A loop proline, flanked by a tyrosine and a phenylalanine, marked the site on the target, a cupin domain-containing protein from Klebsiella. The binder was a nanobody, and each candidate was compared with its parent, the best design up to that point. All complexes were modeled, and all binding outcomes were predicted from them rather than measured.

Target sequence: GARPTGGAPQVAGAMIYGEPQDAFTCGLFSSTEGSFTMTYPFTEHATVLEGEVELTVAGGEPQRFAPGDSWFVKQGTEVEWKILTPRFVKHYLANVETR

Starting nanobody: EVQLVESGGGVVQPGGSLRLSCAASGFTFSSAIMYWYRQAAGIERELIASIISDVIPWYVDSVKGRFTISRDNSENTMYLQMNSLRAEDTGLYYCAALGYDDDDGTYDNYWGQGTLVTVSS

The two are predicted to dock like this:
């Protein structure tokens, strides 16, 4: 299993809309400095509120995001997160597509 | 075929600890959201913990600080460490997952059979 080694970030979340198991959710996510890899089980639009992060989609180039910047990541995408500042906060909207 | 198999349930005294395991197969474990639910007699199932990837946990308030969810993606296994158990923690504990089904090409919810935890003095 892919767990962050040493210096693993401490994360927290606050739901604004929905519960963790719902298809549509909206909330805040915060983290300390660190890195991890995630395969997105949902489609997400997010905007950085505080700090900076570098996201690398598998096979692509790293992209750096700072407060006011946004991204859109489709369900199923593998992304490496590298949080570059002692504190990072984003606002997100997430949607799980099922058939 | 997707399978989720819980283990580790049993009888324990108040204040005690148990560790539950959920062995998963049939989907890409590392990309799934994994969940623990519990169901006391006569009550609807309650989501008590979830984990996205291996670093983003969530807990319902009644277990926060006492229970720890984790996952080992190399072993396709999720865990629930339960400490400071109380009588109200008695119930059937279910592993669940939101995972990608290669056969359907869709994300679906899957459930285990449950493992019984009894906290009695």

Numbering is sequential along each chain and follows no antibody scheme. All swaps were in the binder.

## Candidate 1: L98W

With L98W in CDR3, predicted binding fell sharply. The leucine had rested against target V96, a strand residue, whereas the tryptophan variant could not be placed reliably. The indole was probably too bulky for that spot.

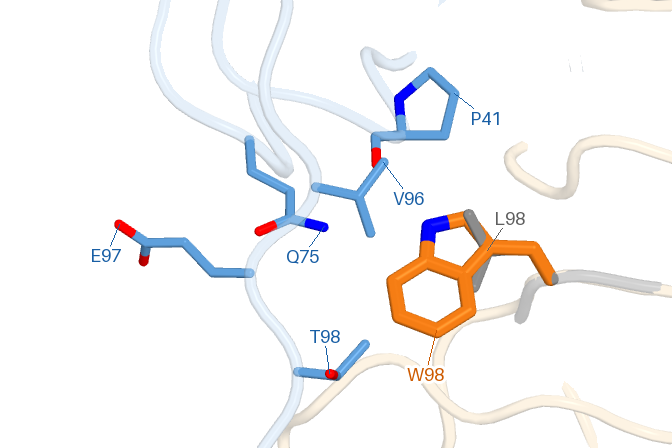
L98W is overlaid on the parent's pose near target P41, V96 and T98, with the old side chain gray, the new one orange and target residues blue. Only one of the repeated predictions is pictured each time, with dashes for its possible hydrogen bonds; the text follows the consensus of the predictions, so the two can differ.

## Candidate 2: S53T and D54N

The CDR2 swaps S53T and D54N were modeled together and appeared to impair binding severely. Binder S53 had lacked a steady partner, and D54 had only grazed target A2, R3 and P4. These sparse contacts did not explain why such conservative swaps left the binding mode uncertain.

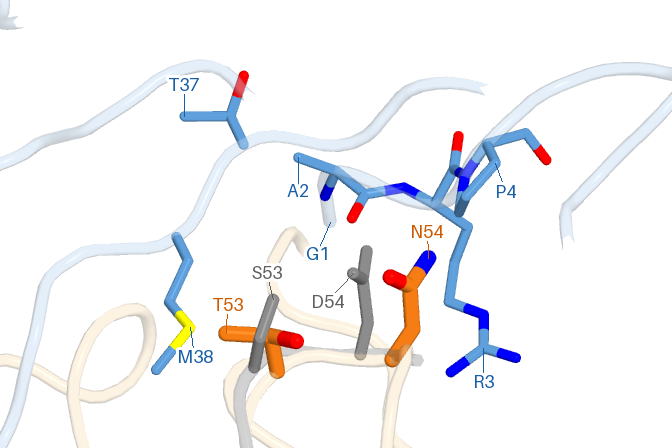
S53T and D54N are overlaid on the parent's pose near target A2, R3, P4 and M38.

## Candidate 3: I52G

The binder bearing I52G in CDR2 was predicted to underperform the parent. Isoleucine had covered target P41, the loop proline, and its neighbor F42. Glycine has no side chain to shield that nonpolar surface, which may be why no dependable complex emerged.

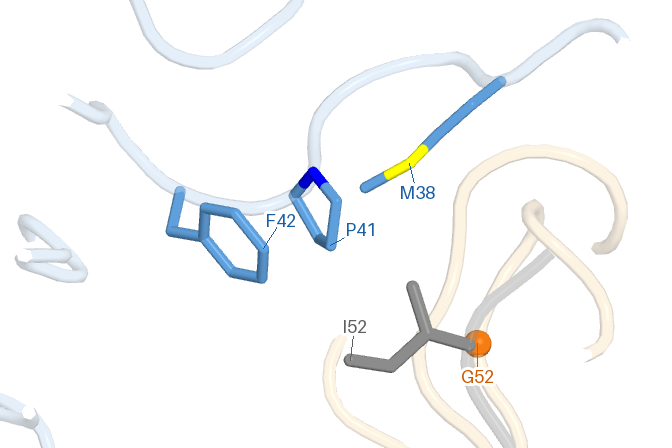
I52G is overlaid on the parent's pose beside target M38, P41 and F42.

## Candidate 4: Y35L

After Y35L in CDR1, the binder showed a large loss in computed affinity. The tyrosine had lain against target Q21, and the variant had no well-defined placement. A flat ring plausibly suited the glutamine better than a shorter, branched side chain.

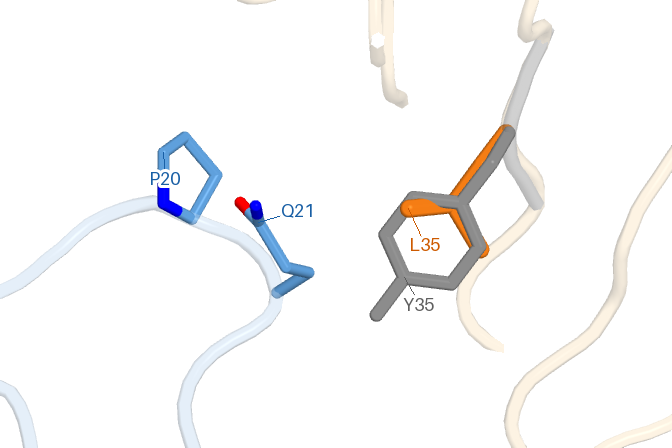
Y35L is overlaid on the parent's pose beside target P20 and Q21.

## Candidate 5: Y107Q

Y107Q in CDR3 was predicted to make the binder neither appreciably tighter nor looser. Tyrosine had packed against target P41 and Q75, while glutamine hydrogen-bonded to Q75 and the P41 backbone. The polar bonds apparently compensated for the lost ring, but the parent kept Y107.

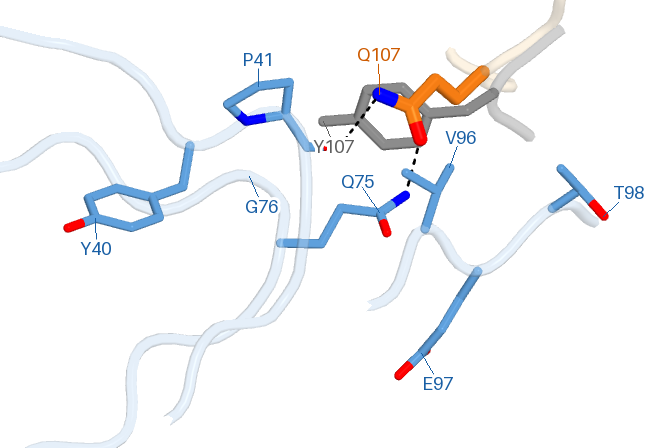
Y107Q is shown with target Y40, P41 and Q75.

## Candidate 6: I51Y and Y107G

When I51Y and Y107G were applied, predicted binding dropped steeply. Binder I51, in CDR2, had made no consistent target contact, while glycine at 107 removed the ring that met target P41 and Q75. The complex became uncertain, and either lost packing or a disturbed CDR2 could have been responsible.

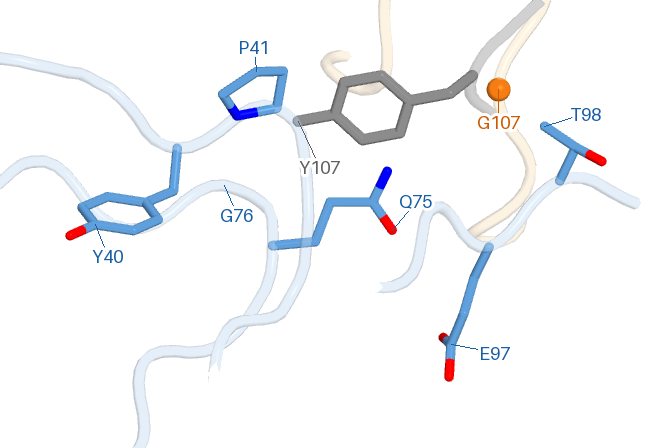
Y107G is overlaid on the parent's pose near target P41 and Q75.

## Candidate 7: D54L

Modeled alone, D54L appeared to weaken binding greatly. The CDR2 aspartate had merely brushed target A2, R3 and P4, yet the variant found no convincing fit. Contacts did not account for this, although a role for aspartate in shaping the loop would also agree with candidate 2.

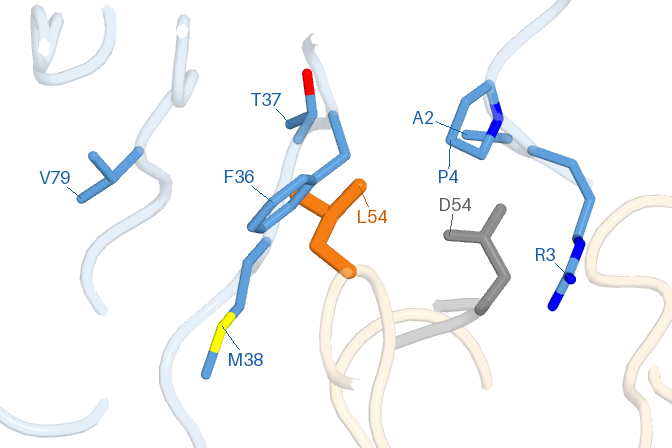
D54L is overlaid on the parent's pose near target A2, R3, P4 and F36.

## Candidate 8: I52M

The binder bearing I52M outperformed the parent in predicted binding. Methionine preserved the packing against target P41 and F42 and also reached M38, while nearby binder I56 picked up target F36. The longer, flexible side chain seemed to cover more of the hydrophobic patch. This candidate became the parent.

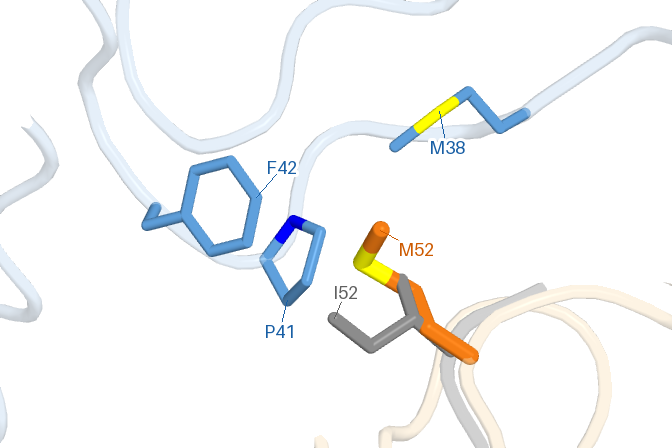
I52M is shown with target M38, P41 and F42.

## Candidate 9: S31W and Y107W

After S31W in CDR1 and Y107W in CDR3, the binder showed a large gain in predicted affinity. Binder W31 lay against target T39, as serine had. W107 retained the parent's packing against target P41 and Q75 and its backbone-to-backbone hydrogen bond with target R99. The broad indoles may have buried more of the same partners, but the gain could not be divided between them. Both were carried forward with M52 in the new parent.

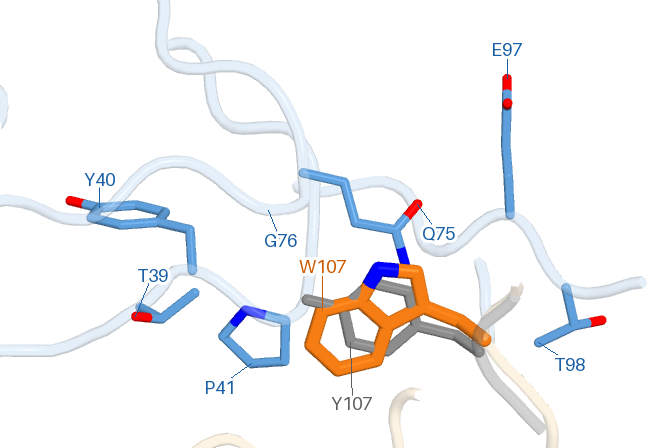
Y107W is shown with target T39, P41 and Q75.

## Candidate 10: W107H

W107H was expected to make a far looser binder. Tryptophan had spanned target P41 and Q75, its backbone bonded to that of R99, but the histidine variant could not be positioned with confidence. The smaller, more polar ring probably offered too little packing surface.

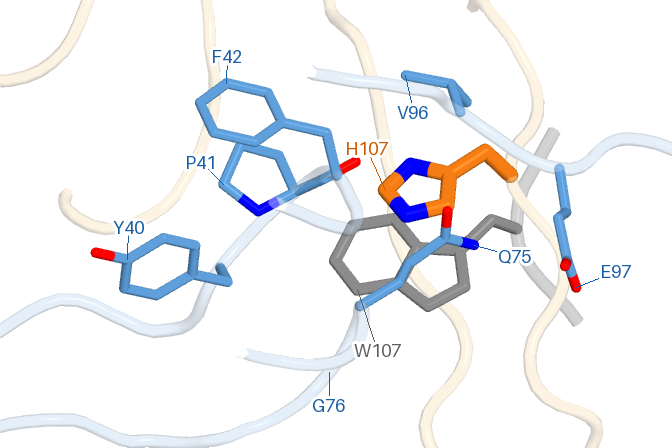
W107H is shown with target P41, F42 and Q75.

## Candidate 11: S53Y

With S53Y in CDR2, predicted binding went down. Serine had only skimmed target T37 and M38, whereas tyrosine packed against M38. The added contact did not explain the loss; accommodating the ring may have cost more than it returned.

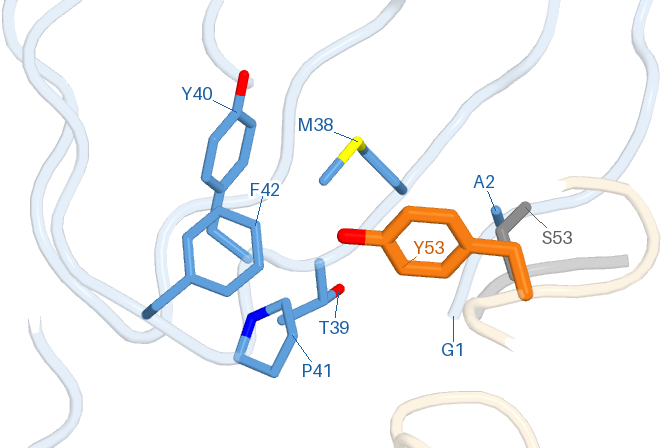
S53Y is shown with target A2, M38 and T39.

## Candidate 12: Y35Q and L98M

Y35Q and L98M, modeled as a pair, appeared to impair binding heavily. The original residues had met target Q21 and V96, respectively, and without them no reliable arrangement was found. Both replacements were more flexible and perhaps fitted less snugly, though neither could be blamed alone.

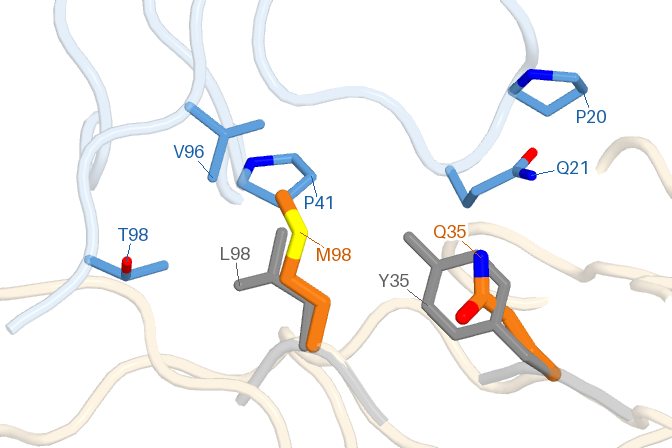
Y35Q and L98M are overlaid on the parent's pose near target P20, Q21 and V96.

## Candidate 13: D108T

The binder bearing D108T in CDR3 fell far short of the parent in the predictions. Aspartate had made only glancing contact with target T98 and R99. Threonine held no steady contact, and the binder shifted on the target. The negative charge may have helped orient CDR3 near the arginine, but so faint a contact left the cause unclear.

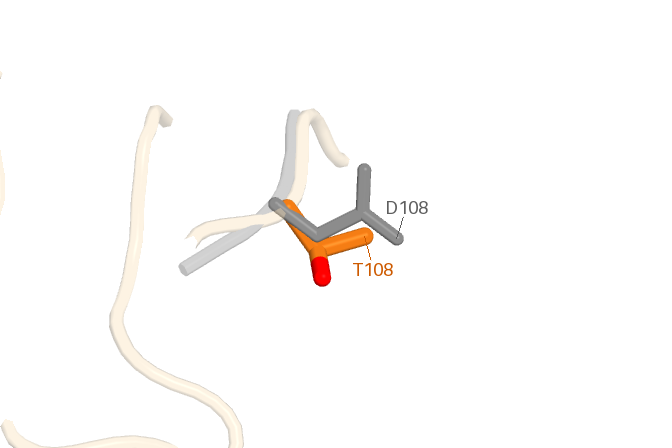
D108T is shown with the parent overlaid on the new pose and no target residue near enough to draw.

## Candidate 14: W31T and I56W

After W31T and I56W, the binder suffered a large loss in computed affinity. T31 still touched target T39, and W56 in CDR2 added target V11 and F36 to the existing contact with F29. Binder S30 gained a backbone hydrogen bond to target G1, and binder S53 met target A2, while binder V55 lost target F36. More contacts thus did not ensure a better prediction. Either reduced coverage at 31 or crowding at 56 could have outweighed them.

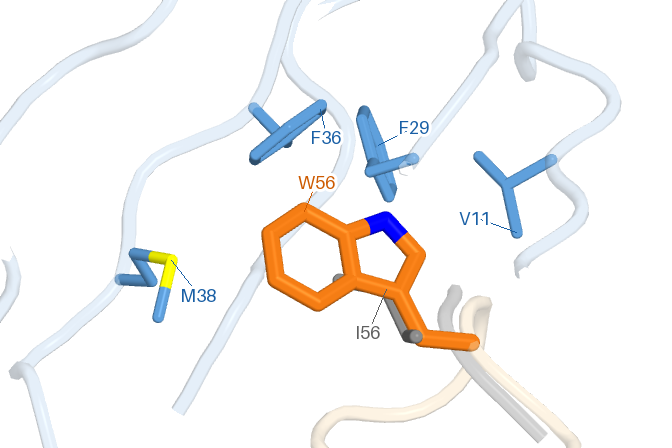
I56W is shown with target V11, F29, F36 and M38.

## Candidate 15: W107S

W107S was predicted to make the binder much looser. Serine gave up the packing against target P41 and Q75 and hydrogen-bonded to the P41 backbone, while its own backbone paired with target E97 instead of R99. The binder moved, bringing its Y100 against target Q75 and G76 and its T106 against target T98. These contacts seemingly could not replace the indole.

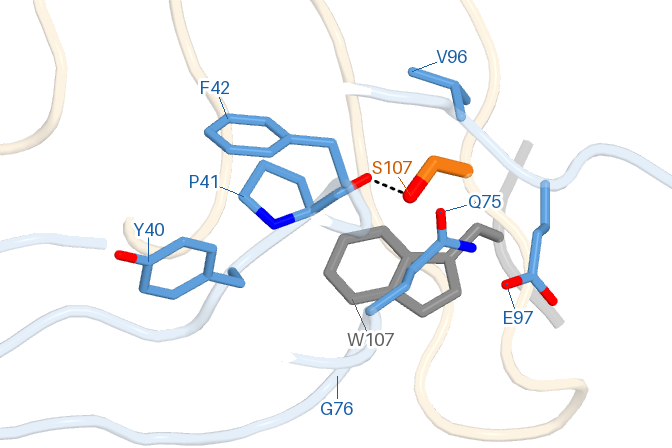
W107S is shown with target P41, Q75 and E97.

## Candidate 16: W107Q

When W107Q was applied, predicted binding declined steeply. The indole that had covered target P41 and Q75 was gone, and the model settled on no trustworthy complex. Glutamine had matched tyrosine in candidate 5, which suggested that tryptophan supplied something neither could, although the two parents also differed elsewhere.

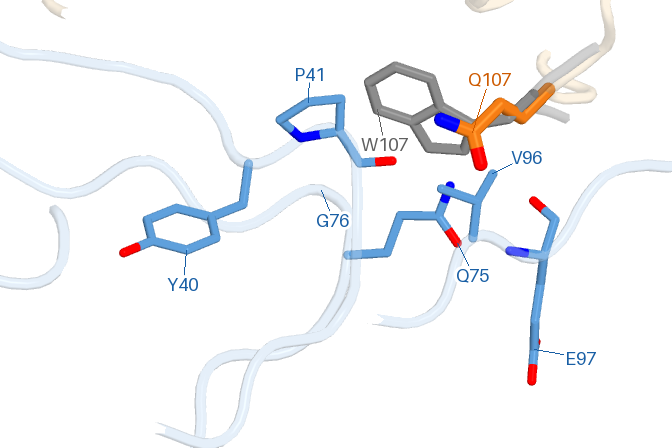
W107Q is overlaid on the parent's pose near target P41, Q75 and V96.

## Candidate 17: M52F and L98Y

M52F and L98Y were modeled together and appeared to damage binding severely. Methionine had fitted against target M38, P41 and F42, and leucine against V96; the variant's placement was unresolved. Rigid rings may have crowded either site, as suspected for L98W, but their effects were not separated.

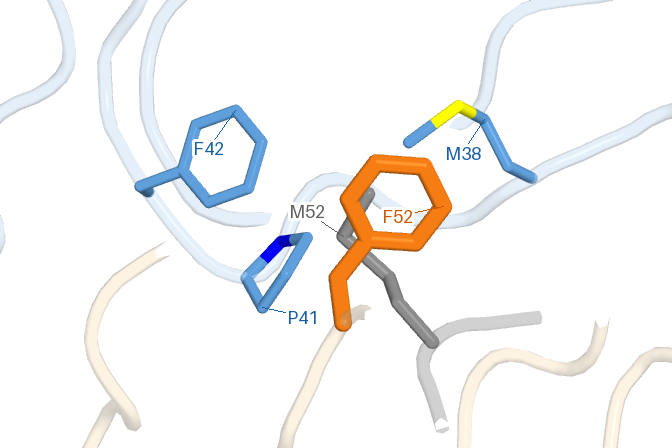
M52F is shown with target M38, P41 and F42.

## The best design and what the target favored

Candidate 9, carrying S31W, I52M and Y107W, ranked best. It was predicted to bind far better than the starting nanobody, and its interface was modeled with confidence.

Final nanobody: EVQLVESGGGVVQPGGSLRLSCAASGFTFSWAIMYWYRQAAGIERELIASIMSDVIPWYVDSVKGRFTISRDNSENTMYLQMNSLRAEDTGLYYCAALGYDDDDGTWDNYWGQGTLVTVSS

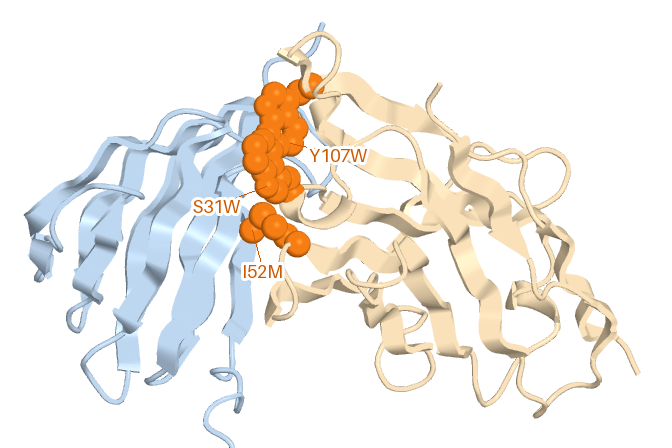
The final complex is shown with the target pale blue, the binder pale orange and the side chains from S31W, I52M and Y107W as orange spheres.

The predictions favored a binder that surrounded target P41 with nonpolar surface. That meant a flexible methionine at 52 extending to target M38 and F42, an isoleucine at 33, and a broad tryptophan at 107 reaching target Q75. Tryptophan at 31, over target T39, belonged to the best design, though its own contribution was never isolated.

Around this center, the models preferred an aromatic tyrosine at 35 against target Q21 and a compact leucine at 98 against target V96. Binder L47 and W58 covered target P20, the aliphatic V55 and I56 met target F36 and F29, and binder D104 formed a salt bridge with target R99, but none of these was varied alone.

The predictions disfavored stripping the side chain from 52, putting a large ring at 53 or 98, and replacing W107 with smaller polar residues. They also favored keeping the binder's aspartates at 54 and 108, however little of the target those residues touched.